The target, a bacterial DUF3997 domain-containing protein: MFINRKGLKISVLMALMLLLAGCGPSDERLVGPYLLAHIDSQKDMYLCYELPEGNCVGRIQKTVFAVGWDERYIVAKRHPDNDRKIVQYFFLEMEKDSVTGPMTEESFHQHARLLGLPAFSKTIRQLE

The starting antibody Fv, numbered sequentially along each chain: VH: EVQLVQSGAEVKKPGASVKVSCKASGYTFTDDFMHWVRQAPGQGLEWIGGINAKFGITFYRRKFQGRVTMTADTSTSTVYMELSSLRSEDTAVYYCARSSFDSLAFFYWGQGTLVTVSS VL: DVQVTQSPSSLSASVGDRVTITCRSSESLTLGDGTKYLSWYLHKPGKAPQLLIYEADNRASGVPDRFSGSGSGTDFTLTISSLQPEDFATYYCQQVYTAPLTFGQGTKVEIK

A model of the two together, with the target as the first chain:
């Protein structure tokens, strides 16, 4: 039985890809492939889509501080540029993997009533 | 002054489609919603659906889902409603109406477009 | 869907009469912040509908003081304190709480 050093290099690369994909230490799954994640600190909190290989691709950028979801939609609020005086609203339709926003609070509430968007159910108080 | 001006009356045969336009003046497309409402002869007002042109979000009453398409052209401040597979019961006056971002009350109405569906 | 039902379906009245029209919703139209998602419209043949009242009790710009709205929860009222010749029309309530944005069946006010 003969093992080539090139074969070991390939296995290590695959293992590294799996480790990066499977080890998001602060990731929280909301629903299906959608996660709340951050890299360095909570002020980097964002909403992302987990790919089959485990990478998470951004959908709603930092700093997400509140979310809610049901079987069709995810709703989110964020502070752009870590400015806590500004709140931007978003919703995501999961069937299309489609993000709408940023929008004002008033615009969001009217879309919510017309589309039947879910209530916010999770707030990260430290980030509010 | 906000004005909504609709396209002219149409006569169609069963199975055809109609596309009604509603041109807005006196404002730019923003967060506001444009709605479509119809009134068949001897009947009340019936909400069909609406569009937010800024975000491209459409919302249709279930009974029209699959037969109605609403679109917007922001460069001309015009919204369109297309109703397909027309039947005689689609004979009605069709109105566009605008609500503001802070209310869903219909503050502004177009003059109406009569669509007649007959053999 | 949220249904709204008007009463009466029609009425006959004379100029100067006080007219009252009710609108009942199948669900509460009052949100936790106190906002009341009901509108009233006037509609004459050959003309576009005209907004009279929004958020249950606010007159739209240019609407005469004789028109007033009241109510909360599921029960709402439009009142015309002294009917004028130009007020003979069909009146509609509309709930604007959730889609579909349903109208009442209408109340026709006719001259006696």
């Amino acid at each position: 039985m003969f093992i080539n050093r090139k074969g070991l290099k390939i296995s290590v690369l695959m293992a590294l890809m799996l480790l990066l994909a499977g080890c998001g230490p602060s990731d929280e799954r909301l629903v299906g492939p959608y996660l709340l994640a951050h890299i360095d600190s909570q002020k980097d909190m964002y909403l992302c889509y987990e790919l089959p290989e485990g990478n998470c691709v951004g959908r709603i950028q930092k700093t997400v501080f509140a979310v809610g979801w049901d079987e069709r939609y995810i709703v989110a609020k964020r502070h752009p540029d870590n400015d806590r005086k500004i709140v931007q609203y978003f919703f995501l339709e999961m069937e299309k993997d489609s993000v709408t926003g940023p929008m004002t609070e008033e615009s969001f509430h009217q879309h919510a009533r017309l589309l039947g968007l879910p209530a916010f159910s999770k707030t990260i108080r430290q980030l509010e | 002054e906000v004005q909504l001006v609709q396209s002219g009356a149409e006569v169609k045969k069963p199975g055809a489609s109609v596309k009604v336009s509603c041109k807005a003046s006196g404002y730019t497309f923003t967060d506001d919603f444009m709605h479509w409402v119809r009134q068949a002869p001897g009947q009340g007002l019936e909400w069909i659906g609406g569009i937010n042109a800024k975000f491209g979000i459409t919302f249709y009453r279930r009974k029209f889902q699959g037969r109605v398409t609403m679109t917007a052209d922001t460069s001309t401040s015009t919204v369109y409603m297309e109703l397909s597979s027309l039947r005689s019961e689609d004979t009605a006056v069709y109105y566009c109406a605008r609500s503001s971002f802070d209310s869903l009350a219909f503050f502004y109405w177009g003059q109406g477009t009569l669509v007649t569906v007959s053999s | 869907d949220v249904q709204v039902t008007q009463s009466p379906s029609s009425l006959s009245a004379s100029v100067g009469d006080r007219v009252t029209i009710t609108c009942r919703s199948s669900e509460s139209l009052t949100l936790g912040d106190g906002t009341k998602y009901l509108s009233w419209y006037l509609h004459k043949p050959g003309k576009a509908p005209q907004l009279l009242i929004y958020e249950a009790d606010n007159r739209a710009s240019g609407v005469p003081d004789r028109f007033s709205g009241s109510g909360s929860g599921t029960d709402f009222t439009l009142t015309i304190s002294s009917l004028q010749p130009e007020d003979f029309a069909t009146y509609y309530c509309q709930q604007v709480y959730t889609a579909p944005l349903t109208f009442g069946q209408g109340t026709k006010v006719e001259i006696k």

The site centred on a helical stretch of the target from Glu106 to Leu115, with strand residues Phe91 and Thr100 and the Gly101 to Met103 loop alongside. Every structure and every effect on binding here was computed rather than measured. Each mutant was made from, and compared with, the best design so far, called the template.

The first mutant was heavy-chain F33Y + S103A. Phe33 lay against the target's Gln110, His111 and Leu114, while Ser103 grazed Gln110. The prediction judged the pair detrimental. Tyr33 hydrogen-bonded to His111 but stopped packing against Gln110, and Ala103 had no steady contact. The added hydroxyl may have disturbed the ring's fit.

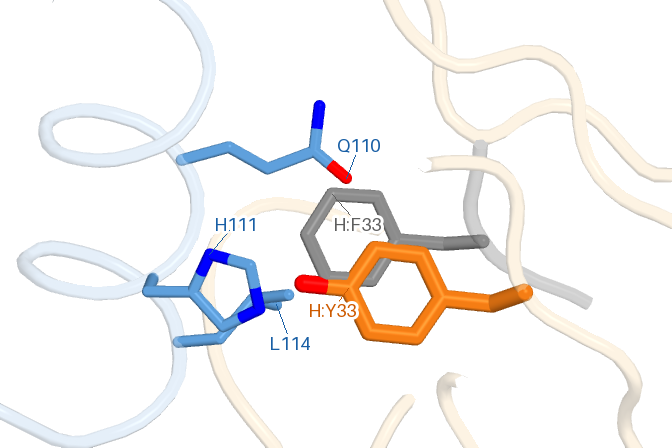
Heavy-chain F33Y with target Gln110, His111 and Leu114, showing the old side chain in gray, the new in orange and the target in blue. These views use one predicted model apiece and draw its polar contacts as dashes; the description keeps to bonds found in a majority of the models.

Heavy-chain F33Y + light-chain V96L paired the same ring substitution with a change to a valine that brushed target Arg113. According to the prediction, this made the antibody far worse at holding the target. It could not be placed reliably, so no contacts explained the drop. Tyr33 was a suspect in both mutants, but was never tested alone.

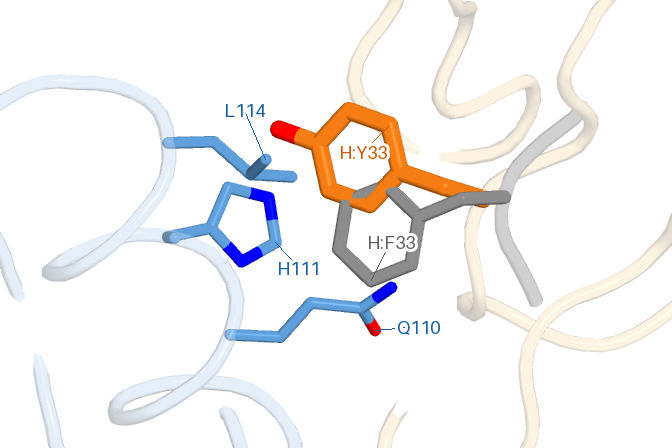
Heavy-chain F33Y with target Gln110, His111 and Leu114.

Light-chain A99Y replaced an alanine resting on target Leu114. The mutant was modelled as a far worse binder than the template. Its position on the target was uncertain, but such a loss from one substitution suggested there was too little room for a large ring.

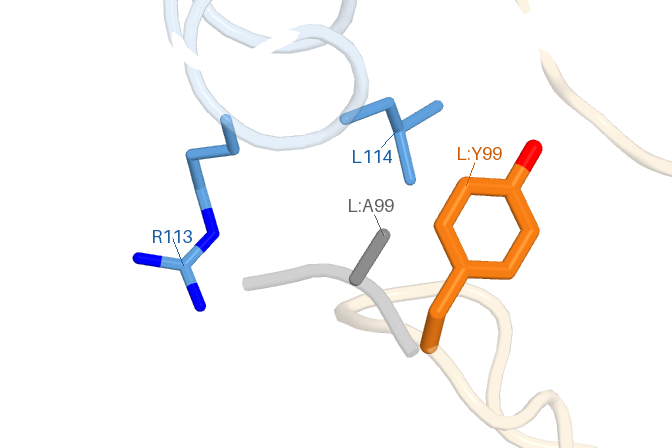
Light-chain A99Y beside target Arg113 and Leu114.

Light-chain V96T + A99G changed both the valine near target Arg113 and the alanine on Leu114. Tighter binding was computed, and this mutant became the template. Thr96 made a backbone hydrogen bond to Arg113, and Gly99 bonded to it backbone to backbone. Heavy-chain Asp31 also gained a hydrogen bond to target Ser107, and heavy-chain Phe59 reached target Leu115. Small, flexible glycine may have let the loop settle closer, though neither substitution was isolated.

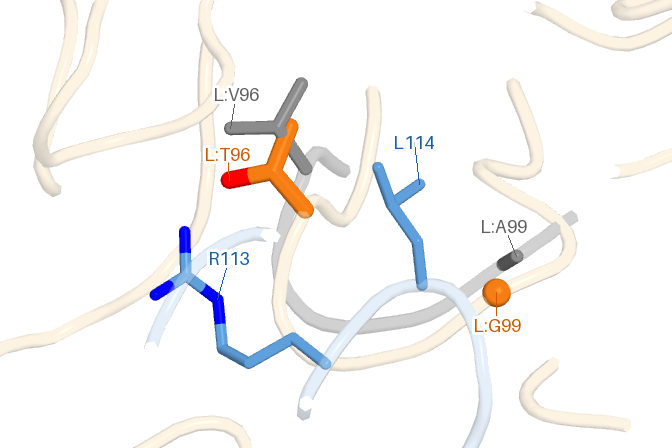
Light-chain V96T + A99G beside target Arg113 and Leu114.

Heavy-chain F101T + light-chain G99D altered residues that made backbone hydrogen bonds to target Gln110 and Arg113, respectively. The result was predicted to be a looser binder than the template. Both bonds disappeared, with Thr101 instead touching target Glu106 and Asp99 lying on Leu114. A carboxylate against a leucine was probably a poor exchange, even though light-chain Tyr37 gained a bond to Arg113.

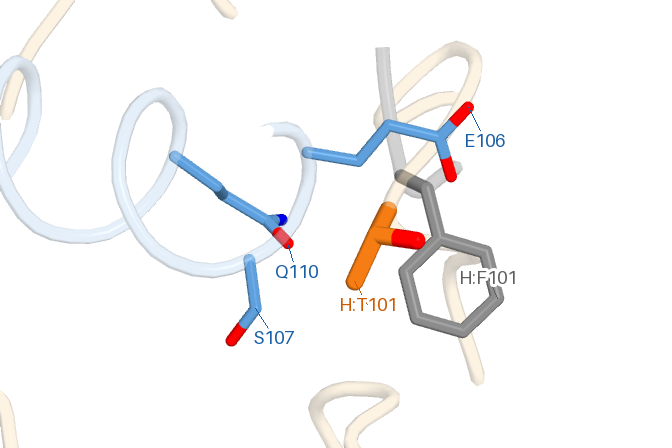
Heavy-chain F101T with target Glu106, Ser107 and Gln110.

Next came heavy-chain F55I + F101Q. Phe55 spanned the target's Thr100, Gly101, Met103 and His111, and Phe101 had its backbone bond to Gln110. The computed verdict was strongly detrimental. Gln101 kept that bond, but Ile55 reached only His111, and nearby heavy-chain Asn52 and Ile57 lost contacts too. Isoleucine seemed unable to cover the surface that a flat ring had.

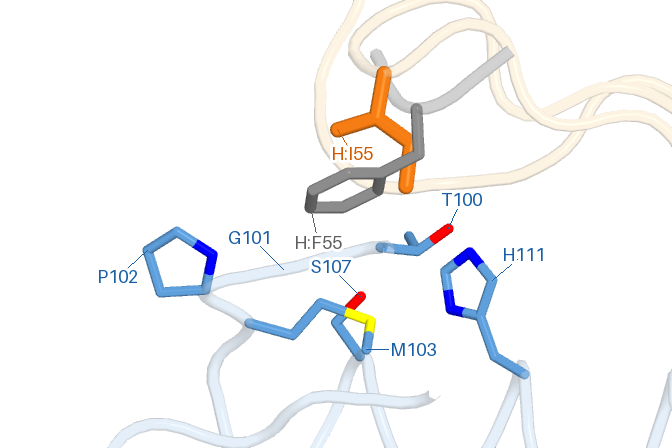
Heavy-chain F55I with target Thr100, Gly101, Met103 and His111.

Heavy-chain D102K reversed the charge of an aspartate that only skimmed target Gln110. The prediction had the antibody holding the target better, and the mutant became the template. Lys102 made a backbone hydrogen bond to target Arg113, although other residues lost contacts with target Gly101 and Gln110. Those trades did not clearly explain the gain. Swapping a negative charge for a positive one near target Glu106 may have helped.

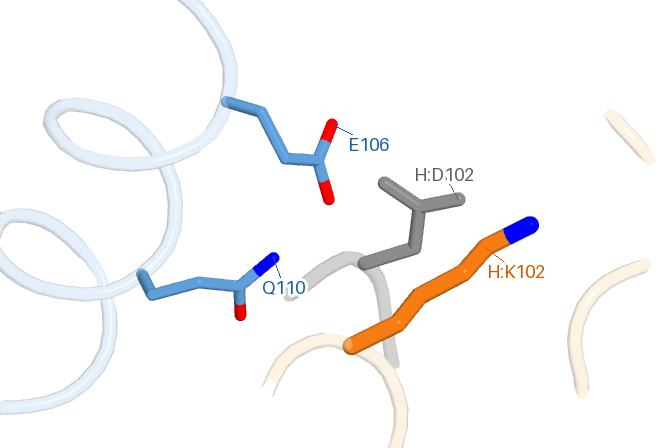
Heavy-chain D102K with target Glu106 and Gln110.

In heavy-chain T58M + light-chain Y97R, the old threonine had scarcely reached target Leu115, and the tyrosine had a backbone hydrogen bond to target Arg113. This mutant was modelled as a worse binder than the template. Met58 found no steady partner, while Arg97 kept the bond. The contacts explained little, though the new arginine may have been repelled by Arg113.

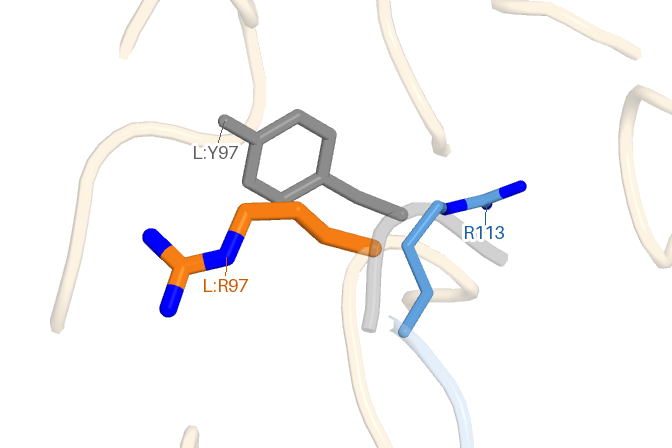
Light-chain Y97R beside target Arg113.

Heavy-chain F101S + light-chain T98S shortened two side chains. Phe101 now lay against target Glu106, Ser107 and Gln110, and Thr98 hydrogen-bonded to the backbone of target Arg113. Binding was computed to be tighter, and both substitutions entered the template. Ser101 touched Ser107 and made a backbone bond to Gln110, while Ser98 only grazed Arg113 and light-chain Thr96 lost its bond there. Heavy-chain Trp47, Phe55 and Lys102 gained packing with target Leu114, Gly101 and Glu106, respectively. Less bulk may have let the wider interface seat better.

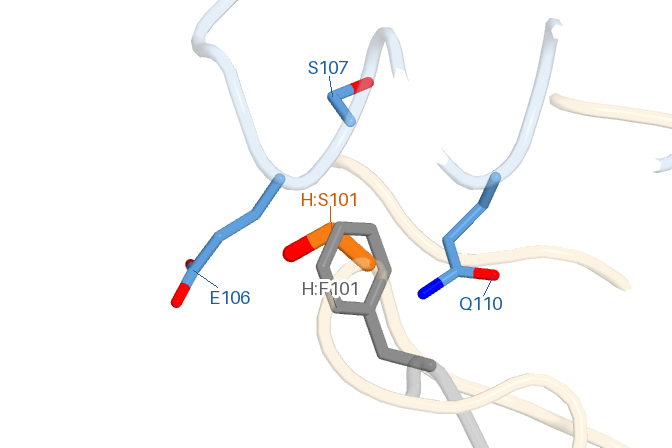
Heavy-chain F101S with target Glu106, Ser107 and Gln110.

Heavy-chain I57H + light-chain Y37Q replaced an isoleucine nestled among target Phe91, Thr100, His111 and Leu115, and a tyrosine hydrogen-bonded to target His109. What emerged was a far looser predicted binder. His57 lost His111, Gln37 bonded to target Arg113 instead of His109, and heavy-chain Trp47 left target Leu114. Polar histidine probably suited this largely hydrophobic patch poorly, though losing the tyrosine could also have mattered.

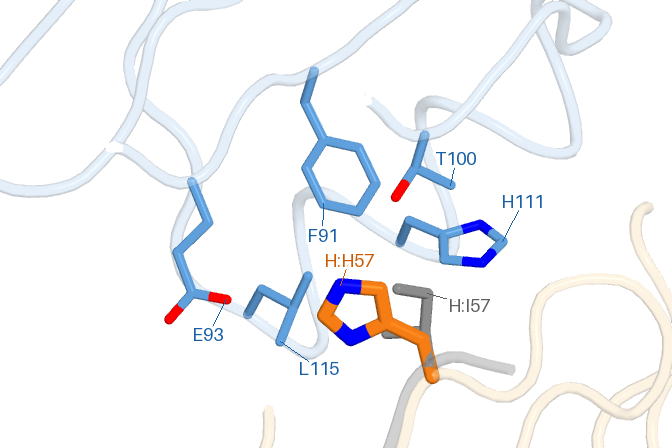
Heavy-chain I57H with target Phe91, Thr100, His111 and Leu115.

Light-chain T96V + G99R changed a threonine now in faint contact with target Arg113 and the glycine bonded to its backbone. The prediction rated the pair strongly detrimental. Val96 remained marginal. Arg99 lost the Arg113 bond, instead touching target Leu114 and bonding to its backbone, and came close to target Arg72. Heavy-chain Phe59 also lost target His111 and Leu115. Charge repulsion and crowding were plausible causes.

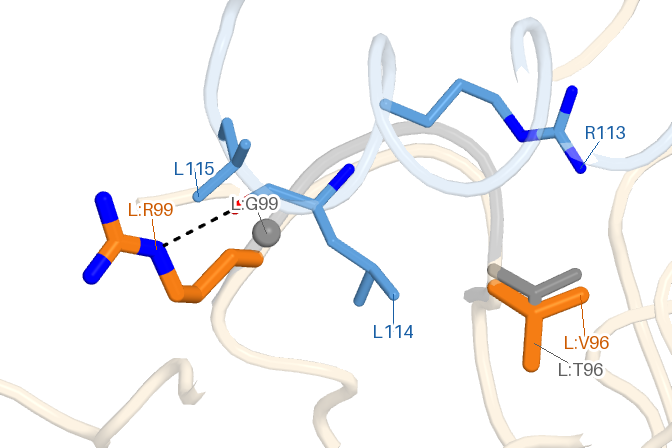
Light-chain T96V + G99R with target Arg113, Leu114 and Leu115.

Heavy-chain S103R + light-chain G99R replaced the same glycine, along with the serine at the edge of target Gln110. According to the prediction, the antibody held the target less well. Arg103 hardly touched Gln110. Arg99 kept the Arg113 backbone bond this time and engaged Leu114, yet it again sat near target Arg72, and heavy-chain Phe59 lost the same contacts. Keeping the bond was apparently not enough.

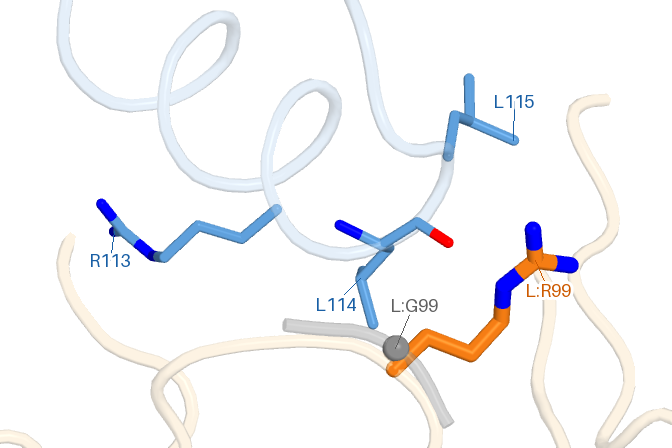
Light-chain G99R with target Arg113, Leu114 and Leu115.

Heavy-chain H35V + F55Q changed a histidine with no steady target contact and the ring covering target Thr100, Gly101, Met103 and His111. The mutant was modelled as a far worse binder. Val35 made no steady contact either. Gln55 kept Thr100 and bonded to the backbone of target Pro102, but lost the rest. As with isoleucine, reduced coverage was a likely cause, though neither position 55 substitution was tried alone.

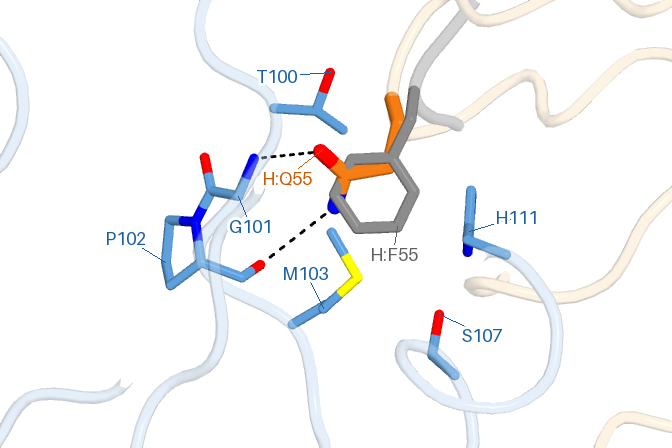
Heavy-chain F55Q with target Thr100, Gly101, Pro102, Met103 and His111.

Light-chain D33G removed an aspartate that had no lasting contact with the target. Computed binding was about the same, and the template stayed as it was. Gly33 had no steady partner either, so this position probably lay outside the working interface.

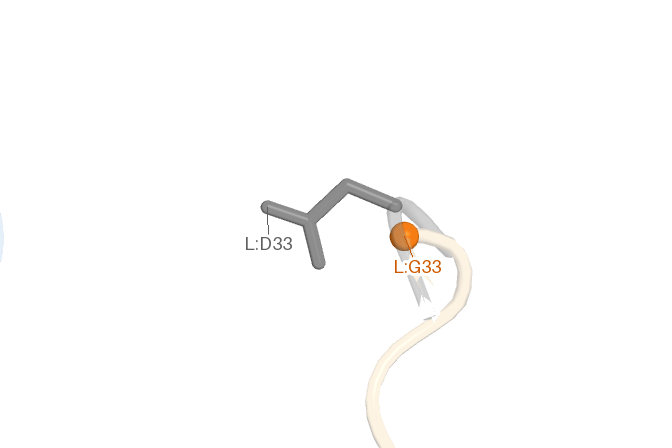
Light-chain D33G, with no target residue close enough to draw.

In heavy-chain D31R + S101V, the aspartate had hydrogen-bonded to target Ser107, while the serine touched Ser107 and made a backbone bond to Gln110. The resulting antibody was predicted to bind far more loosely. Arg31 had no steady contact, Val101 kept only the backbone bond, and heavy-chain Trp47 and Lys102 lost their packing. Releasing Ser107 at both positions may have unsettled the grip on the helix.

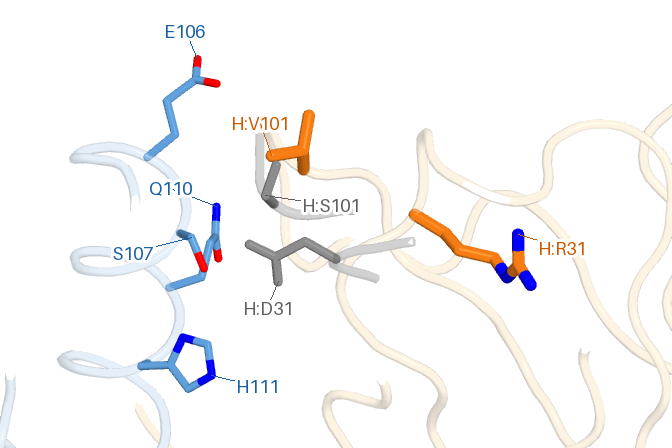
Heavy-chain D31R + S101V with target Glu106, Ser107, Gln110 and His111.

The best design overall carried heavy-chain F101S + D102K and light-chain V96T + T98S + A99G. It was predicted to bind far better than the start, with a confidently modelled interface.

Its sequence: VH: EVQLVQSGAEVKKPGASVKVSCKASGYTFTDDFMHWVRQAPGQGLEWIGGINAKFGITFYRRKFQGRVTMTADTSTSTVYMELSSLRSEDTAVYYCARSSSKSLAFFYWGQGTLVTVSS VL: DVQVTQSPSSLSASVGDRVTITCRSSESLTLGDGTKYLSWYLHKPGKAPQLLIYEADNRASGVPDRFSGSGSGTDFTLTISSLQPEDFATYYCQQTYSGPLTFGQGTKVEIK

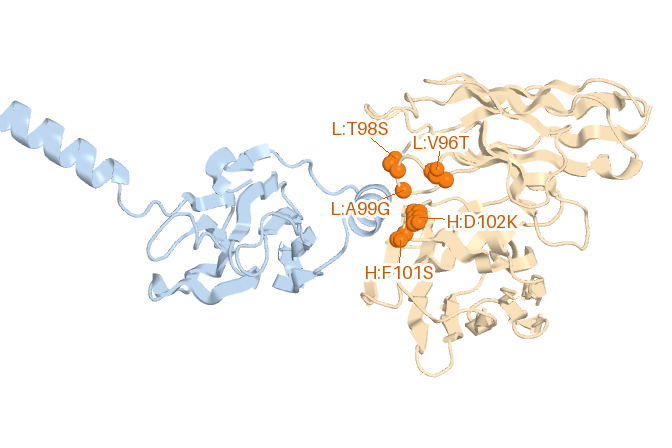
The final complex, with the target in pale blue, the antibody in pale orange and side chains that differ from the start as orange spheres.

For this target, the predictions favored hydrophobic cover over His111, Leu114, Leu115 and the adjoining strand and loop residues. That meant phenylalanines at heavy-chain 33, 55 and 59 and isoleucine at 57, supported by heavy-chain Trp47 and Leu104 and light-chain Leu101. Along the helix's polar residues, they favored heavy-chain Asp31 and a small Ser101 at target Ser107, a positive heavy-chain Lys102 near target Glu106, and light-chain Tyr37 at target His109. Light-chain 99 fared best as glycine, backbone to backbone with target Arg113.

The predictions disfavored bulk or charge at light-chain 99, loss of the ring at heavy-chain 55, and more polar side chains at heavy-chain 33 and 57, although most of that evidence came from paired substitutions. Several mutants gained a hydrogen bond while losing packing and were predicted to bind worse, so a new bond alone was a poor reason to disturb the hydrophobic cover.